The starting design was a 76-residue minibinder that laid two helices against the HIN-200 domain of mouse Pyrin and HIN domain-containing protein 1.

Target sequence: NVPKEPSEENGHQQGSKKVMVLKVTEPFSYDVTEEKMFHATVATETEFFRVKVFDIVLKEKFIPNKVLTISNYVGCNGFINIYSASSVSEVNDGEPMNIPLSLRKSANRTPKINYLCSKKRGIFVNGVFTVCKKEEKWNYICYEIGDDTGMMEVEVYGRLTNIACNPGDKLRLICFKLIPDEEKAQLRSTTHSNMQVI

Starting binder sequence: SVDEFQSYIENLDEDYDKAMKKIKELGLTKEELKAVRDPGEDFIERIELIIERKLKKLFKEQERREENGEGKNLLA

Folding the sequences together gives this model.
């Protein structure tokens, strides 16, 4: 059985975990202070995890298919947060880590919109979605995304409103918050969200 | 401690007044507290950002101390 959602840890974890990097984003500025972060997805042989990295020197180590040891990190809101470069070390070349293809696929999967609309708890969503409509508001942009299971709204705030995206485009969402609702669930950008037009 | 900061982040959505009282106990500056008094919907994100910056600072200072052989563990 392959997990369909990332595994979670909570609190300060001083022990170590061996993981393989599956996916990494480009660093981006997430607030007005020009501080940068990036997102990654990593896996053990049975689970995958979502990672927020707040020390961008680490970008040189977070390379797809590389094996790392992470330690001294904080589990928060379904993410592993890494705050300093000393929390990550590279594992010697040649040490195998066999990540099942089914797990890799699950970690990279875009959830279906009907699945998101059925959730009763807020989760953070990564995925690539087709944009159907765009409505500019005075302080945010409301997109409608769709797939073969339905449609839902995505609200985009702040710096992300400067990214040019039009109906018909595909939009990669990273770390968008699901706002549950019995009639109209939606996705909403937060401070650590990013997006990219494909 | 790291766990104390993390606990405040995890409890923000449940009770604003209680979370603010606990956050003030952590010694946020008056400037930081003013930044979270926004009546808008995103005050929780502002508090989380402030706490994450403090956490990053703690981890970076601990890293510096370990490189220099200094003893105290700031993360505990």

All structures and binding outcomes here were computed, and none was measured.

On the binder's first helix, V2 and D3 met the target's H12, while Q6 and I9 lay against the target strand running from V74 to C76. The second helix made most of the contacts. Its L49 rested on the target's Y30 and T191, L55 and F59 gathered around the target's Y83, and E45, E52, K56 and E63 supplied hydrogen bonds. The binder's R53 and K60 formed salt bridges with the target's D31 and D55, respectively.

The first mutant carried I23L, and its predicted binding showed a gain over the starting design, making it the running best. Neither isoleucine nor leucine at this first-helix position kept in touch with the target. Elsewhere, the binder's V2, Q6 and E10 picked up contacts with the target's V74, N10 and C76, while the binder's E45 lost part of its hold. Leucine generally suits a helix better than isoleucine does, so the benefit may have come through the binder's own structure.

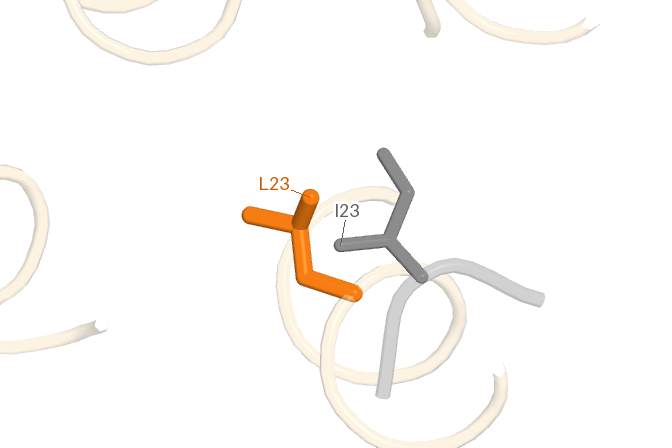
The I23L change, with the old side chain in gray and the new in orange; target residues, blue in these close-ups, are too distant to appear here. The close-ups each come from a single predicted structure, whose polar contacts are dashed; the discussion ignores those that don't recur across predictions.

The effect of D13N on modelled binding was slightly favorable, and the change was kept. The aspartate, on the first helix, had no lasting partner, whereas the neutral asparagine grazed the target's N77. The binder's K34 also gained a salt bridge to the target's E155, but like charges drew together nearby and some first-helix contacts were lost. That trade may explain why the gain was small.

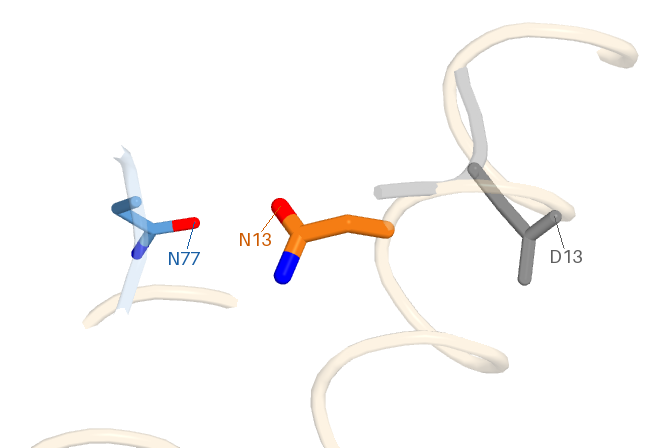
D13N beside the target's N77, with the old binder laid onto the new pose.

Evaluating K18I suggested essentially unchanged binding, so the running best stayed. This first-helix position engaged the target with neither side chain. The binder's V2, Q6 and I9 gained contacts while its K34 lost the bridge to the target's E155, shifts that may have cancelled out.

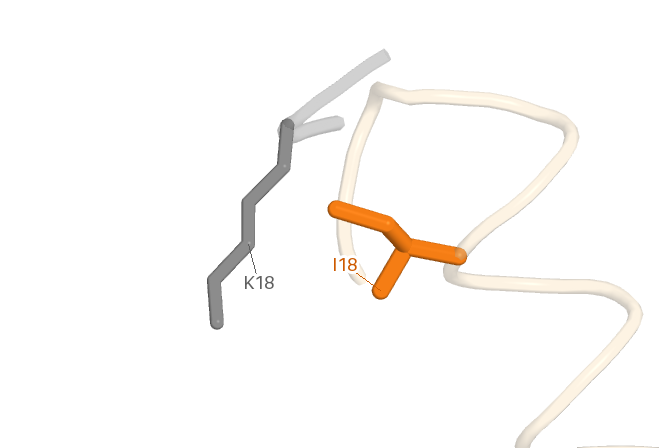
K18I, with the old binder laid onto the new pose and no target residue near enough to draw.

With E31K introduced, the predicted affinity fell, and the change was dropped. It reversed a charge on the second helix at a position that lacked a target partner before and after. The contacts gained and lost elsewhere matched those of the neutral K18I mutant, so they did not explain the decline.

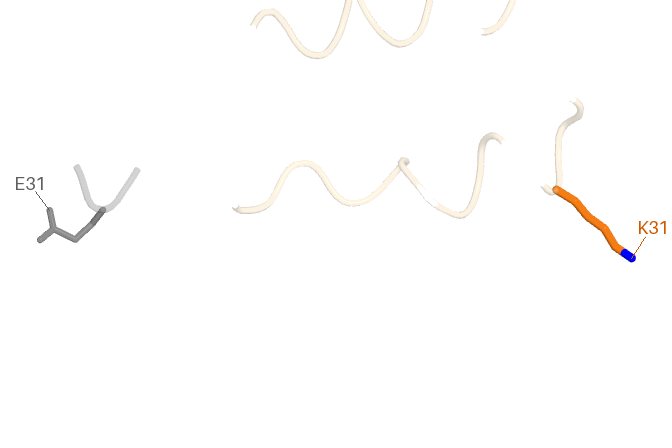
E31K, with the old binder overlaid on the new pose and no target residue in range.

The next mutant combined D3E, Q6L and K18I on the first helix, and the computed result was a large gain in binding over the running best. All three changes were carried forward. The longer E3 preserved the hydrogen bond to the backbone of the target's H12. L6 gave up glutamine's hydrogen bond to the backbone of the target's G75, but lay against G11 as well as V74 and C76, a largely nonpolar patch that plausibly suited leucine. I18 remained out of contact, while the binder's I9, K56 and K60 settled against the target's C76, Y83 and S84. Since K18I alone had been neutral, the other two changes were the likelier contributors, although neither was isolated.

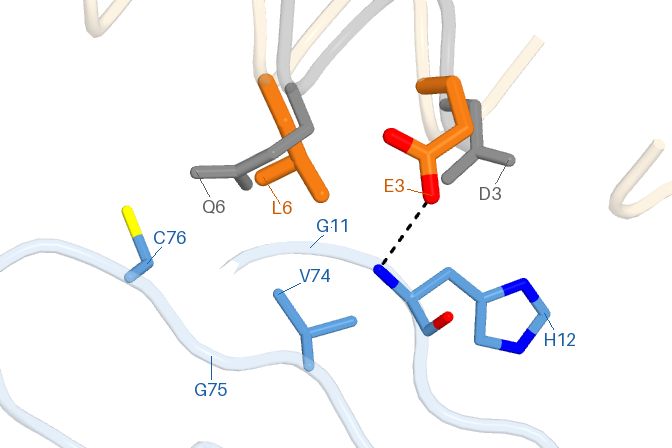
Q6L and D3E with the target's G11, H12, V74, G75 and C76.

Together, L6T, R37F and E48F had a strongly detrimental effect on predicted binding and were discarded. In the running best, L6 had covered the nonpolar patch, and on the second helix R37 had leaned on the target's I179 while E48 skimmed the target's N77. The mutant could not be placed reliably on the target, leaving no new contacts to interpret. Either shrinking the leucine or replacing charged side chains with aromatic rings could have been responsible.

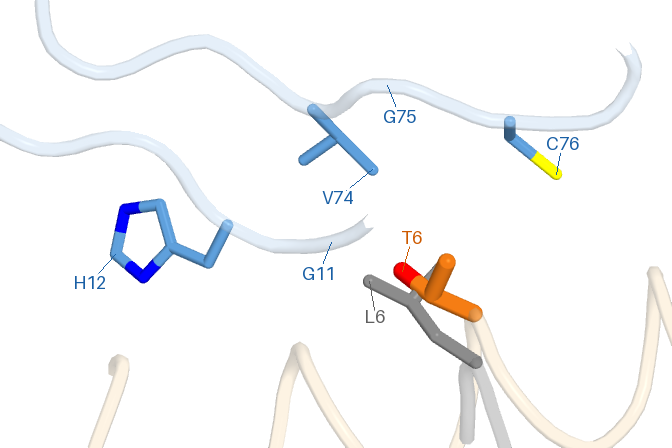
L6T near the target's G11, H12 and V74 to C76.

Modelling L6T with R53N and E63T suggested far poorer binding, and the running best stood. T6 still touched the target's V74 and C76 but no longer G11. On the second helix, the short, neutral N53 lost arginine's salt bridge to the target's D31, whereas T63 hydrogen-bonded to the target's S84 and S86. The whole binder shifted, and its K24 and K34 lost their bridges to the target's D181 and E155. L6T had now appeared in two large losses, but always in company, so its share remained uncertain.

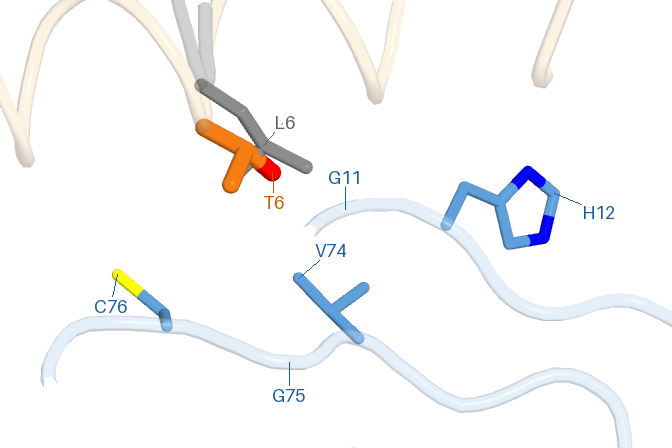
The L6T change of this mutant, with the target's G11, H12, V74, G75 and C76.

With E63Y introduced, the expected affinity fell sharply, and the change was not kept. Near the end of the second helix, the glutamate had hydrogen-bonded to both the backbone and the side chain of the target's S86. The tyrosine mutant had no dependable binding arrangement. A bulky ring probably could not reproduce what a carboxylate did at this small polar site.

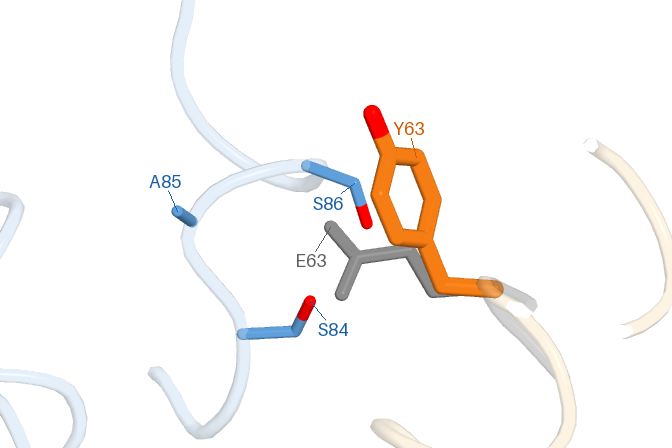
E63Y next to the target's S84, A85 and S86.

For the E4A mutant, the prediction was a large loss of binding relative to the running best, so E4 stayed. Neither residue at this first-helix position held a target contact. Nearby, the binder's E3 lost its hydrogen bond to the target's H12, and its L6 and I9 left the target's C76, although L6 and E45 gained other contacts. The start of the helix may have been repositioned, but the contacts did not show why alanine would cause that.

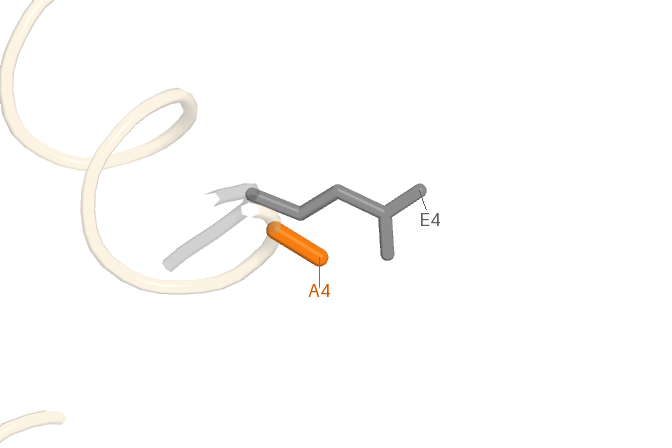
E4A, with no target residue close enough to show.

The computed effect of L49R on binding was severely detrimental, and leucine was retained. From the middle of the second helix, L49 had rested against the target's Y30 and D31. Arginine might seem a natural partner for that aspartate, yet no trustworthy pose emerged. A long, charged side chain may have fitted poorly where leucine met the aromatic ring, especially with the binder's R53 already paired to that aspartate.

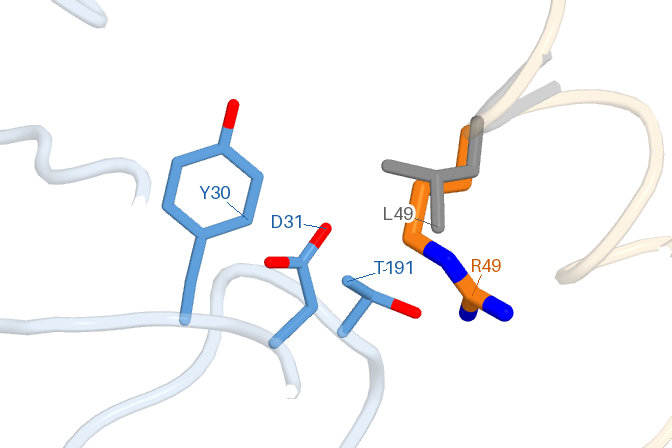
L49R with the target's Y30, D31 and T191.

Assessing E52L suggested much poorer binding, and it was set aside. One turn farther along the helix, E52 had hydrogen-bonded to the target's Y30 and H192 while touching F54. The mutant's placement was too uncertain to read. Leucine could offer nonpolar surface to these rings but no side-chain hydrogen bonds, so the glutamate's polar tip was probably what mattered.

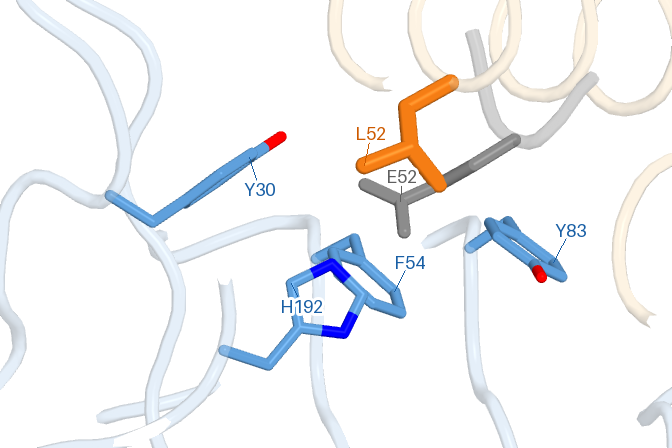
E52L among the target's Y30, F54, Y83 and H192.

With I9V, D38W and E41W introduced, the modelled affinity dropped steeply, and none was adopted. I9 had touched the target's C76, while D38 and E41 on the second helix had formed salt bridges with the target's R188 and K177, respectively. No convincing complex was obtained. Replacing acids with bulky tryptophans opposite basic residues was a plausible cause, though the shorter valine could also have contributed.

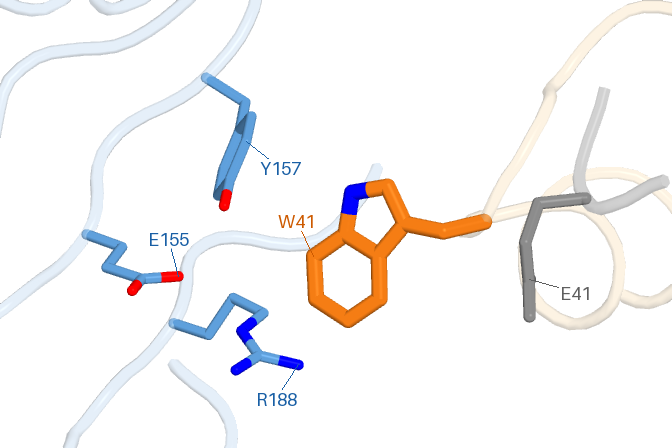
E41W near the target's E155, Y157 and R188, with the old binder laid onto the new pose.

Predicted binding for the G40Y mutant showed a slight gain, and it became the running best. Neither glycine nor tyrosine at this second-helix position engaged the target. The binder's N13 and D17 came against the target's R121 and its E3 reached the target's G11, while its V2 and L6 surrendered some contacts. Replacing a flexible glycine may have steadied the helix, an indirect benefit that the contacts could not confirm.

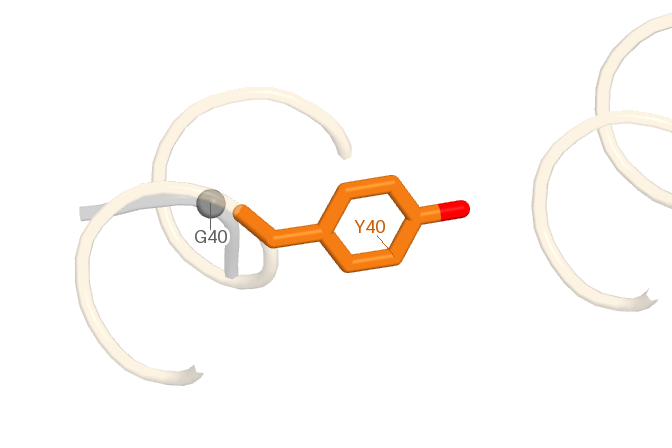
G40Y, with no target residue within drawing distance.

The effect of E48N on computed binding was slightly detrimental, so glutamate remained. In the running best, E48 on the second helix hydrogen-bonded to the target's N77. Asparagine lost that contact, presumably because it was too short to reach. Salt bridges from the binder's K21, K24 and K30 also broke or switched partners, so the small loss may have had several sources.

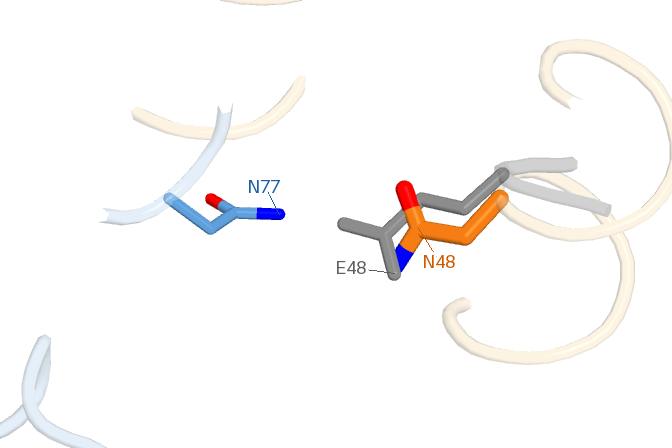
E48N beside the target's N77.

Evaluating R53K suggested about the same binding, and the running best kept its arginine. Lysine preserved the salt bridge from the second helix to the target's D31, although a few distant contacts disappeared. Positive charge with enough reach seemed sufficient here, consistent with the loss of this bridge in the earlier mutant containing R53N.

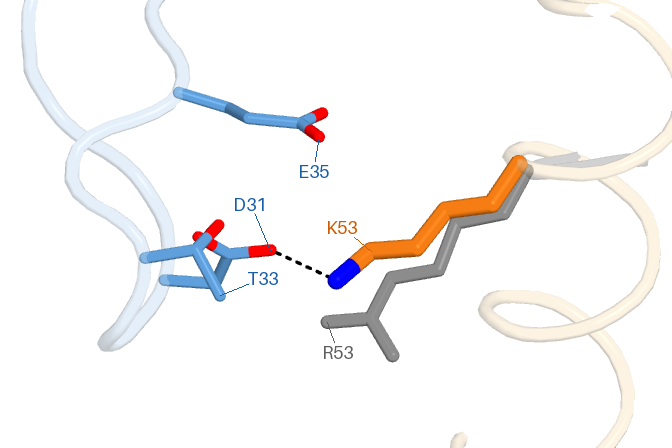
R53K with the target's D31, T33 and E35.

With V2T introduced, the predicted affinity held steady, and the change was not taken up. At the tip of the first helix, valine had by now only brushed the target's G11 and V74, and the similarly shaped but polar threonine made no persistent contact. The position appeared tolerant of this swap, even though the binder's E3 and E52 lost hydrogen bonds to the target's H12 and H192.

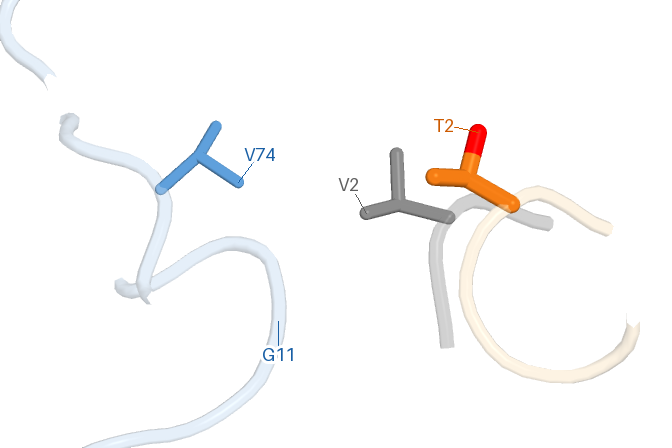
V2T near the target's G11 and V74.

For the F59M mutant, modelled binding showed a loss relative to the running best, which kept its phenylalanine. Late in the second helix, the ring had nestled among the target's H12, N72, V74 and Y83. Methionine lost V74 while retaining the others, and new hydrogen bonds from the binder's E52 to the target's N81 and Y83 evidently did not compensate. A broad, rigid ring probably filled this site better than a flexible chain.

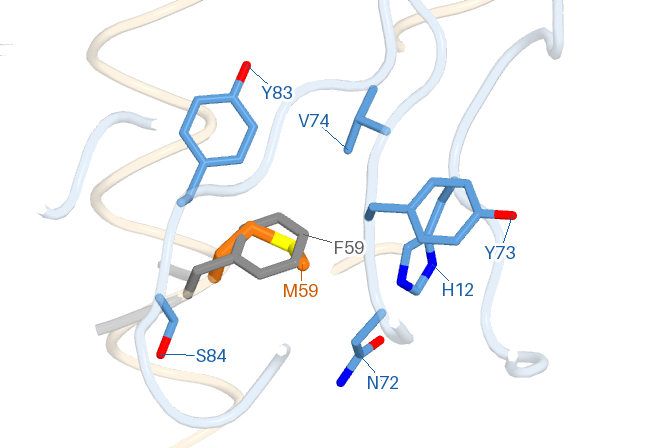
F59M among target residues including H12, N72, V74 and Y83.

The combined effect of E3N, E4A and L6Q on predicted binding was neutral, leaving the running best in place. N3 kept the hydrogen bond to the backbone of the target's H12, and Q6 restored the bond to the backbone of the target's G75 while still touching C76. The binder's V2 also regained the target's H12 and V74. E4A had been very costly alone in an earlier design, and L6Q reversed part of a large gain, so the effects of these changes apparently depended on the surrounding sequence.

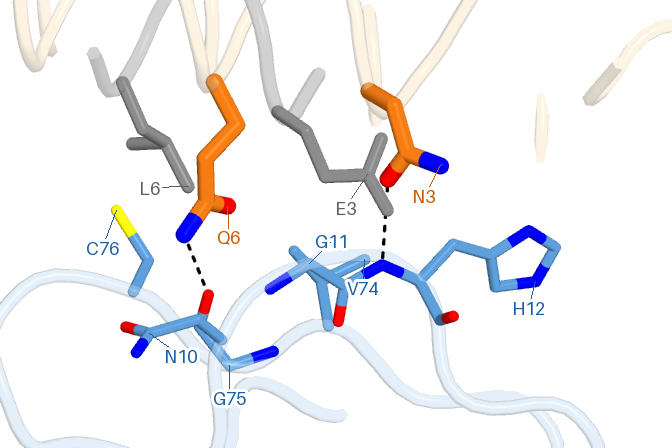
L6Q and E3N with the target's N10 to H12 and V74 to C76.

The best design overall was the one established by G40Y, carrying D3E, Q6L, D13N, K18I, I23L and G40Y. It was predicted to bind far better than the start, with a confidently modelled interface.

Final binder sequence: SVEEFLSYIENLNEDYDIAMKKLKELGLTKEELKAVRDPYEDFIERIELIIERKLKKLFKEQERREENGEGKNLLA

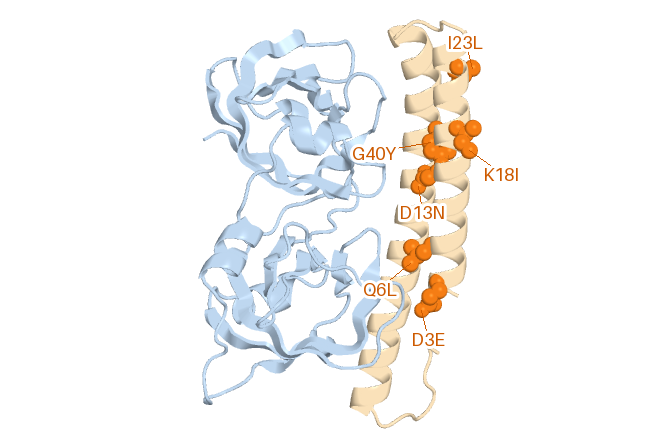
The final complex, with the target in pale blue, the binder in pale orange and side chains that differ from the start as orange spheres.

The predictions favored a second helix with glutamate at 52 for the target's Y30 and H192, phenylalanine at 59 for the site around the target's V74 and Y83, and glutamate at 63 for the target's S86. Either arginine or lysine served at 53, opposite the target's D31, and glutamate was slightly preferred to asparagine at 48. Leucine was strongly preferred to arginine at 49, although it was not among the final contacts. Complementary charges extended the interface: the binder's K21, K24, K30, K34 and R37 faced target acids, while its D38, E41 and D42 met the target's basic R121, K177 and R188. These pairs were not tested individually.

On the first helix, the favored designs had a hydrogen-bonding side chain at 3 for the backbone of the target's H12, and leucine or, in a suitable context, glutamine at 6 against the target's C76. Asparagine at 13 helped slightly, and away from the interface the predictions preferred L23 and, slightly, Y40. They argued against lysine at 31, arginine at 49, leucine at 52, methionine at 59, tyrosine at 63 and alanine alone at 4. With less certainty, because these changes came only in combinations, they also disfavored threonine at 6 and large aromatics in place of the second helix's charged residues.